Client: Which surface of the target, a DUF5615 family PIN-like protein from Truepera sp., does the binder cover?

Target: MKFLTDEHIPPALLRGLLRERPKLDIAEVRKAGLVGKPDPLILERAAAEGRILITRDVSTMPDYAYARVKAGLPMPGVFIWRRKASIGEVLASLLLITAVSQEEEWDQQVIYVPLD

Starting binder: MRSKLKAAQKFKKLLRKFFKDLGEEDELVKFFALYDFVKIIAESDNLDVFLSLSDEEKKKIVKEAVKRARKYVKEYREEIKDDDDDEEEQ

This is the structural model for those sequences.
């Protein structure tokens, strides 16, 4: 399962994911030279690389992601970090998702983590 | 939603009574115990075997998963504190 994380995702989340699931392919906006880029460009990069976006942008990213879906554009998936969720809750939810789902199941989907 | 994910969430409901019987209230410990369970079961198709066990046998297995989860959560919480200190300097 391939991810792109935005610059606001704490490094400890990535370390927790890779410690438990070392085969996850995680790219970072920070390391890809995408810091400060508009949400549509981040979504386009995620789509071009076949990556599910993990983001803390609860305010604007969902609308851009839905707009791509409505336009029939590629959108491998977007996982939105809920505003008040702890890093541990998000980590546990992502570990569960990666253990029991296939990457293709998230195509065109916007979900919020942690799962209810 | 995926059938395996729905099954895992149903399984979370089932485990609540065992967490209560074990006195485990830490939400993160309970989540990691669930993950440990689901990882093993999803990879080996042992769900039917687990469901066929007695409640006593189920409780013993959940107790071991909780024990492992407590260790993991303790170590992870210490790791998070170190990173938060580093980020505050910027």
């Amino acid at each position: 399962m391939k991810f792109l994380t935005d610059e606001h995702i704490p490094p400890a989340l990535l370390r927790g994911l890779l410690r438990e699931r070392p085969k996850l392919d995680i790219a970072e906006v920070r390391k890809a030279g995408l810091v400060g880029k508009p949400d549509p460009l981040i979504l386009e990069r995620a789509a071009a690389e076949g990556r599910i976006l993990i983001t803390r942008d609860v305010s604007t990213m969902p609308d851009y992601a839905y707009a791509r879906v409505k336009a029939g554009l590629p959108m491998p998936g977007v996982f939105i970090w809920r505003r008040k969720a702890s890093i541990g809750e998000v980590l546990a939810s992502l570990l569960l998702i990666t253990a029991v789902s296939q990457e293709e199941e998230w195509d065109q989907q916007v979900i919020y983590v942690p799962l209810d | 939603m995926r059938s395996k994910l729905k099954a895992a969430q149903k399984f979370k409901k089932l485990l609540r009574k065992f967490f209560k019987d074990l006195g485990e209230e830490d939400e993160l410990v309970k989540f990691f115990a669930l993950y440990d369970f689901v990882k093993i079961i999803a990879e080996s198709d042992n769900l039917d075997v687990f469901l066929s066990l007695s409640d006593e046998e189920k409780k013993k297995i959940v107790k071991e998963a909780v024990k492992r989860a407590r260790k993991y959560v303790k170590e992870y919480r210490e790791e998070i504190k170190d990173d938060d200190d580093d980020e505050e300097e910027q």

Consultant: The site is mostly helical, with nonpolar residues such as L91, L95, L96 and V100 alongside the charged R15, R19 and E20. Every structure and outcome here is a computed prediction, not a measurement. The starting binder, our first template, has no reliable pose.

Client: Evaluate A8I+Y35Q, in binder helices 1 and 2, where neither original residue has a known partner.

Consultant: It probably matches the template. The pose stays uncertain, so there are no contacts to interpret.

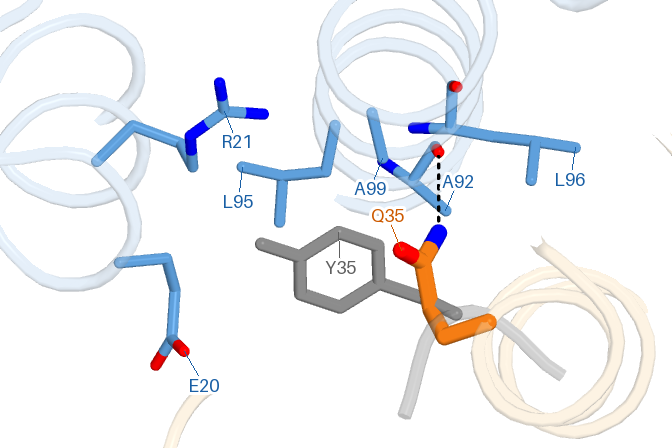
Y35Q near target E20, L95 and A99, with the old side chain gray, the new one orange and target residues blue. Only one of the repeated predictions is pictured each time, with dashes for its possible hydrogen bonds; some don't hold up in repeat predictions, and the text doesn't count them.

Client: I'm worried R2S+Y72W, at equally unplaced positions in helices 1 and 4, might wreck binding. Should I be?

Consultant: No, predicted binding is about unchanged, and the template stays. Still, S2's backbone hydrogen-bonds to target E105, while W72 hydrogen-bonds to target E20 and rests against it and L91.

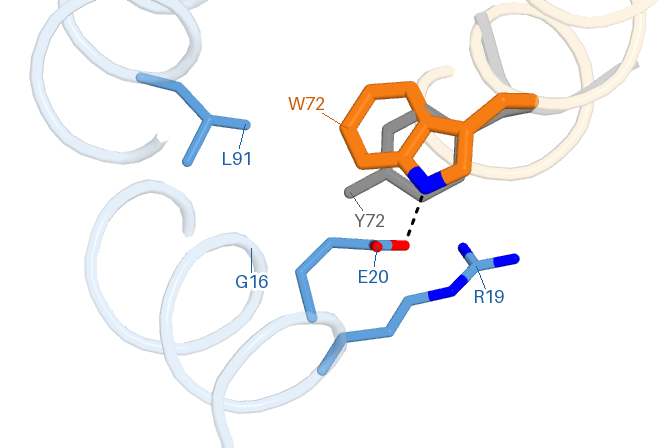
Y72W with target G16, R19, E20 and L91.

Client: Statement: K12R+V38A+Y72W, in helices 1, 2 and 4 of the unplaced binder, would impair recognition. True?

Consultant: Not true; predicted recognition improves, and this becomes the template. R12 hydrogen-bonds to the target's D116 backbone, A38 grazes its L96, A99 and V100, and W72 meets its E20. A smaller residue at 38 may let the helix settle closer, but no mutation earns sole credit.

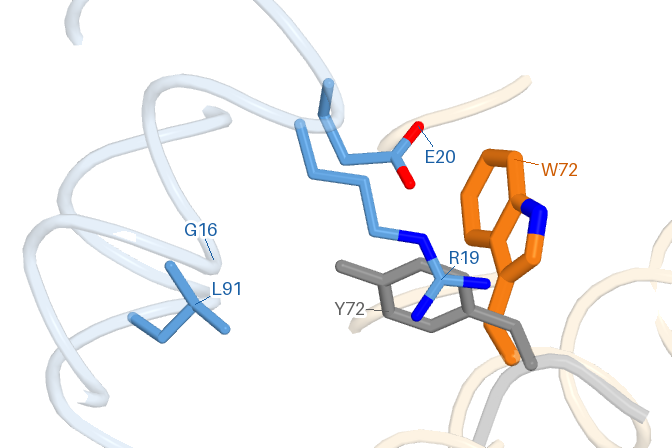
Y72W beside target R19, E20 and L91.

Client: A8 brushes target L96, and A38 brushes L96, A99 and V100. With A8F+A38T, would the complex be more or less stable?

Consultant: Less stable, by prediction, and the pose becomes unreliable. Both side chains grow, so crowding is plausible, though either could be responsible.

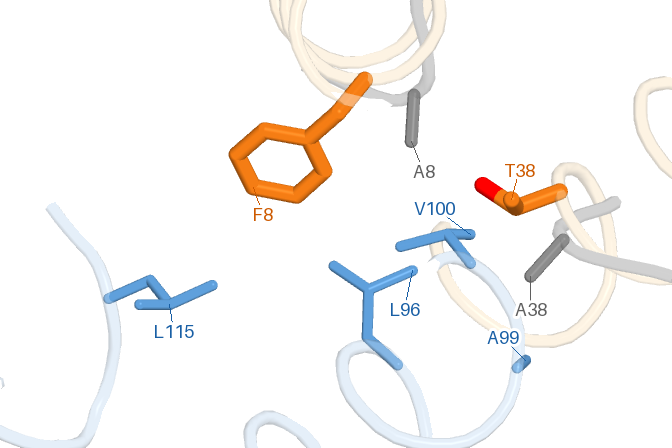
A8F and A38T with target L96, A99, V100 and L115.

Client: F32 in helix 2 lies against target L91, A92 and L95, while loop residue D85 has no lasting partner. Does F32M+D85L improve binding?

Consultant: Yes, a predicted improvement, and the new template. M32 keeps only L95, and L85 finds no steady partner. Binder Q9 gains a hydrogen bond to target D116's backbone, and W72 and Y76 reach target R19 and G16, although binder E79 loses its salt bridge to R15. Flexible methionine may let the helices seat better.

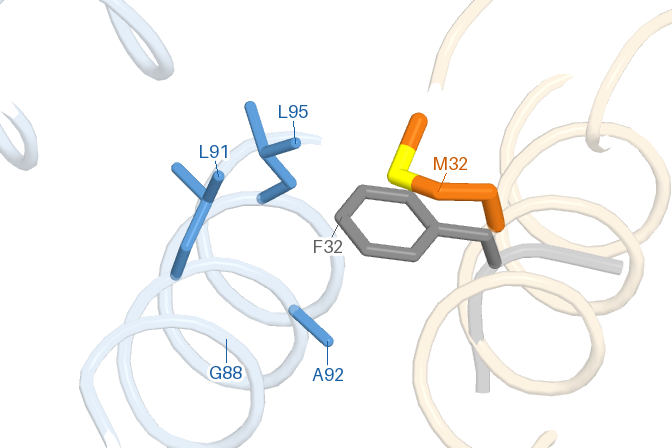
F32M with target L91, A92 and L95.

Client: Evaluate E75S+D86Q. E75 in helix 4 forms a salt bridge with target R19; loop residue D86 touches nothing consistently.

Consultant: It probably performs like the template, which stays. S75 hydrogen-bonds to R19, Q86 remains free, and binder Q9 loses its bond. The salt bridge looks dispensable.

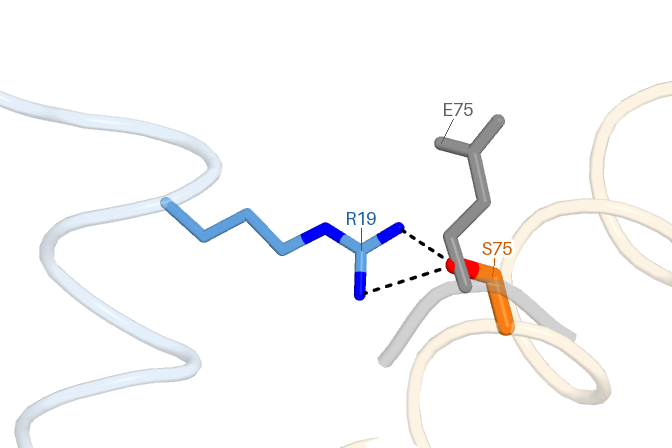
E75S with target R19.

Client: Should E75G+Y76H worry me? Besides E75's bridge, it alters Y76, which hydrogen-bonds to target A12's backbone and covers G16 and L91.

Consultant: No, it seems to leave predicted binding alone, and is not adopted. G75 loses contact, while H76 leans on target G88 and bonds to its backbone. Binder Y35, W72 and I80 lose some packing, perhaps offset as M32 reaches target A92 and E79 regains R15.

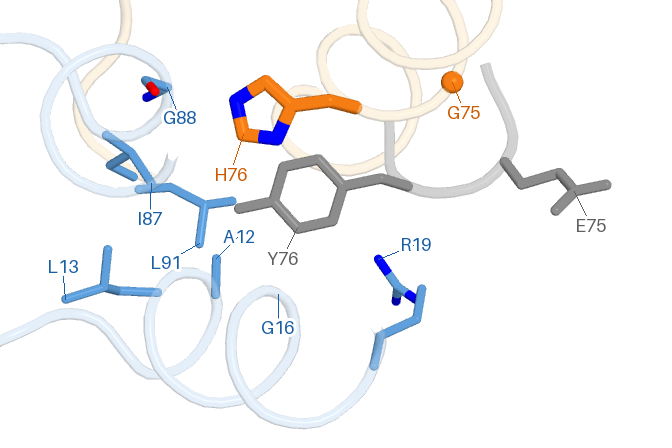
E75G and Y76H with target A12, G16, R19, G88 and L91.

Client: In helix 4, E79 touches target R15 and pairs with R19, and I80 sits on target A12. Statement: E79L+I80F would impair recognition. True?

Consultant: True, recognition is predicted to suffer. L79 only skims the arginines, while F80 touches A12 and L91. Despite some new packing, binder L5, Q9 and Y35 lose contacts. The missing charge may hurt, or the larger ring may displace the binder.

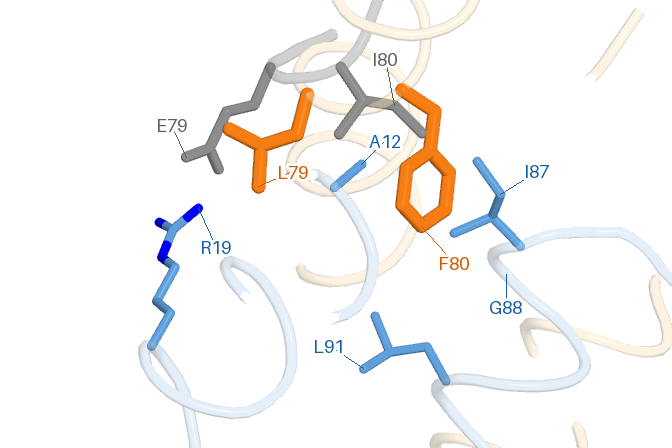
E79L and I80F near target A12, R19 and L91, with the old binder overlaid on the new pose.

Client: Y76 holds target A12, G16 and L91, and loop residue D83 forms a salt bridge with target R15. Would Y76A+D83E make the complex more or less stable?

Consultant: Much less stable in the prediction, with no trustworthy pose. D83E keeps its charge, and the variant with histidine at 76 holds up, so I suspect the loss of the ring. Neither mutation is isolated, though.

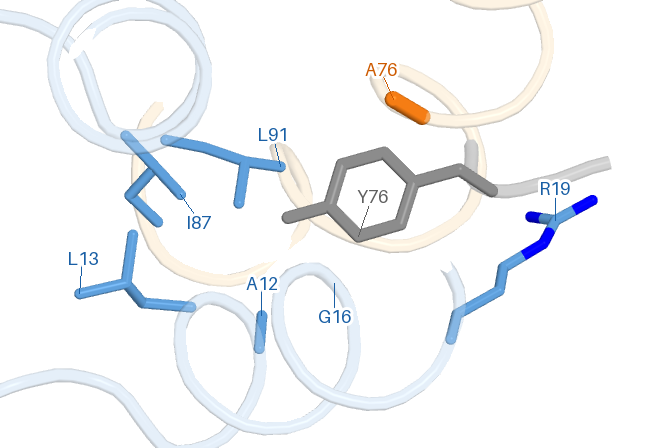
Y76A with target A12, G16 and L91.

Client: F31 in helix 2 rests on target A92. Is F31E an improvement?

Consultant: Yes, predicted binding improves, and it joins the template. E31 still touches A92, and binder M1 reaches target Q102. The contacts don't really explain the gain; perhaps this position is exposed enough to prefer a polar group.

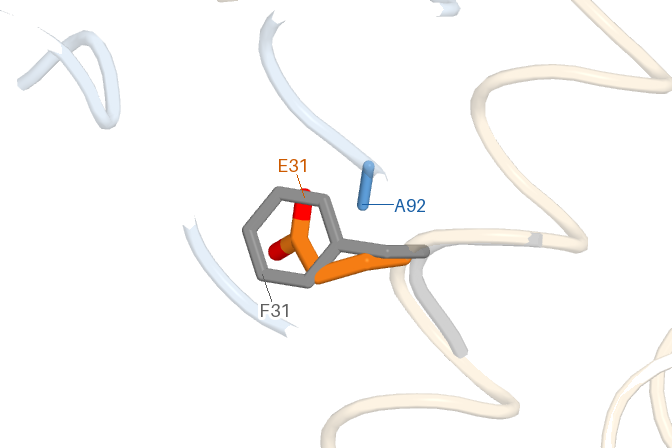
F31E with target A92.

Client: Evaluate Q90T, at the binder's tail, where Q90 just brushes target R30.

Consultant: It probably matches the template, which stays. T90 has no stable partner; binder E79 gains packing on target R15 and M1 loses Q102. This tip seems to contribute little.

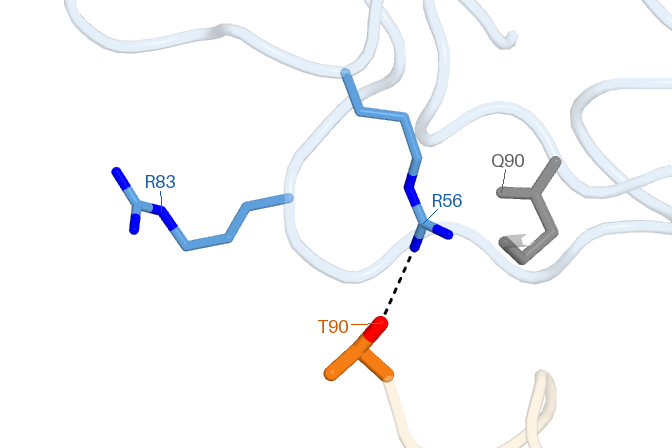
Q90T with target R56 and R83, the old binder overlaid on the new pose.

Client: R2 hydrogen-bonds to target Q109 and, through backbone, to E105; E79 pairs with target R19. Should I fear R2S+E79D?

Consultant: No, it should enhance predicted binding, and it becomes the template. S2 hydrogen-bonds to E105, and D79 packs and pairs with target R15, while M1 loses Q102. The shorter acid may suit R15. R2S brings no gain in its earlier pairing, but that is a different background.

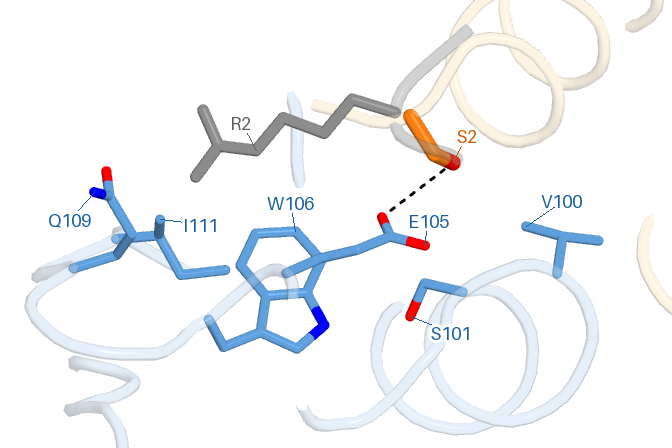
R2S with target E105, W106 and Q109.

Client: K4 in helix 1 leans on target V100. Statement: K4H would impair recognition. True?

Consultant: Not true; predicted recognition stays steady, and K4 remains. H4 also leans on V100, and binder S2 adds a bond to that residue's backbone. The contact apparently doesn't require lysine.

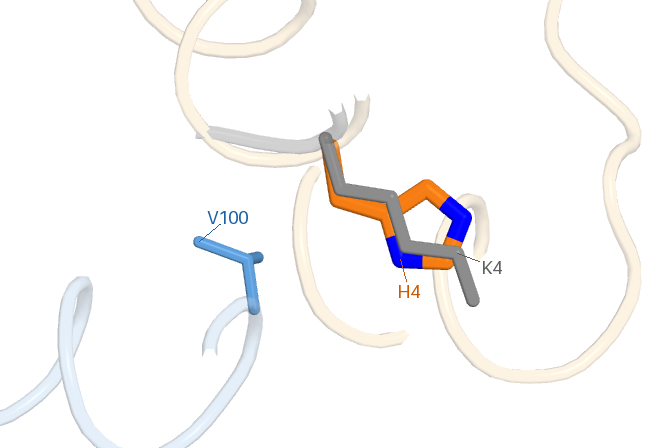
K4H with target V100.

Client: L5 in helix 1 contacts target L96, V100, W106 and L115. Y35 hydrogen-bonds to target E20 and lies on E20, L95 and A99, and loop residue E87 grazes target P10. More or less stable with L5I+Y35H+E87D?

Consultant: About equally stable, as modelled, so the template stays. I5 trades L96 for target S101, H35 keeps everything but A99, and D87 loses contact. Similar chemistry probably preserves the main interactions.

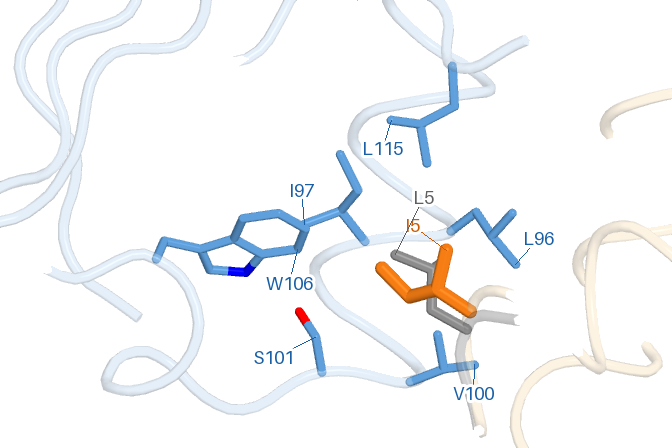
L5I with target L96, V100, S101, W106 and L115.

Client: M1, at the binder's start, has no steady partner, and E31 touches target A92. Does M1R+E31D improve binding?

Consultant: Yes, a predicted improvement, and both carry forward. R1 lies against target Q102 and E105, and D31 keeps A92. Binder L85 gains target P10 and I87, while S2 loses a hydrogen bond to E105. Arginine may suit that acidic neighbor, though the mutations share the credit.

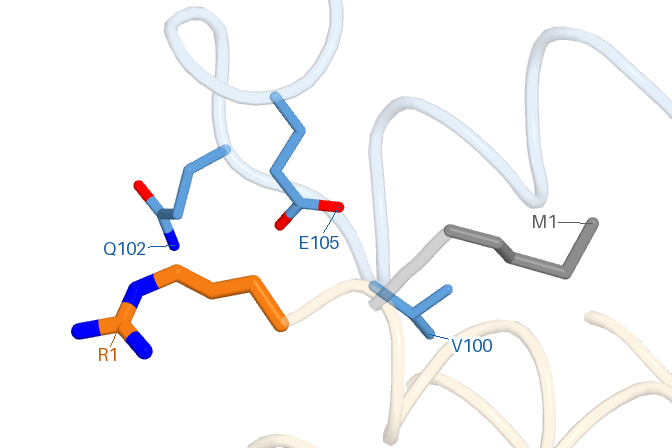
M1R with target V100, Q102 and E105, the old binder overlaid on the new pose.

Client: Evaluate K4R, again replacing the lysine against target V100.

Consultant: It probably matches the template. R4 keeps that contact, suggesting that V100 accepts various side chains here, so K4 stays.

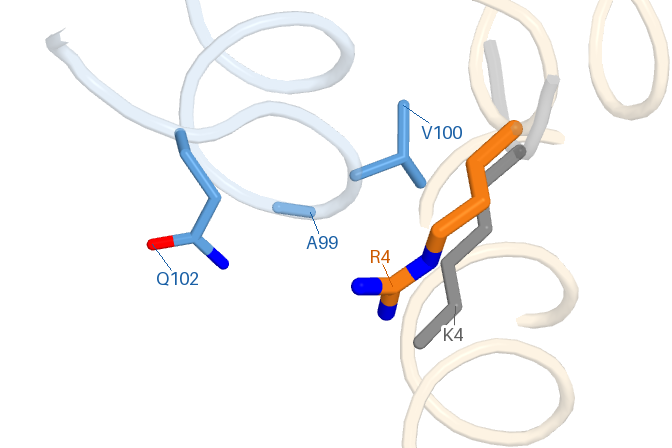
K4R with target A99, V100 and Q102.

Client: Which design comes out best?

Consultant: The one carrying M1R+R2S+K12R+F31D+F32M+V38A+Y72W+E79D+D85L. It is predicted to bind far better than the start, with a confident interface.

Final binder: RSSKLKAAQKFRKLLRKFFKDLGEEDELVKDMALYDFAKIIAESDNLDVFLSLSDEEKKKIVKEAVKRARKWVKEYREDIKDDDLDEEEQ

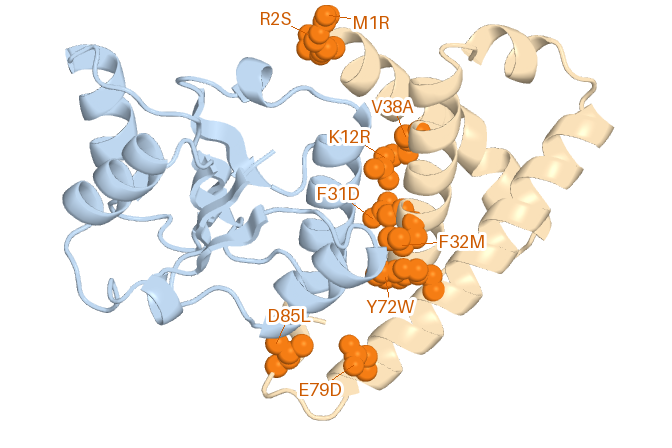
The final complex, with the target pale blue, the binder pale orange and side chains that differ from the start as orange spheres.

Client: What does this target want from a binder?

Consultant: The predictions favor nonpolar side chains on its nonpolar patch: binder L5, or isoleucine, against V100, W106 and L115, and M32 against L95. They favor rings at binder 35, 72 and 76, covering target E20, L91 and L95 while offering hydrogen bonds.

Around that core, they favor acids at binder 79 and 83 facing target R15, K39 facing E20, and R1 beside E105. Binder E89 pairs with target R56, and L85 covers P10, A12 and I87. Position 31 prefers an acid to phenylalanine, while 4, 75 and 90 look tolerant.

They argue against enlarging binder 8 and 38, replacing the acid at 79 while enlarging 80, and stripping the ring from 76, though each warning rests on a pair of mutations.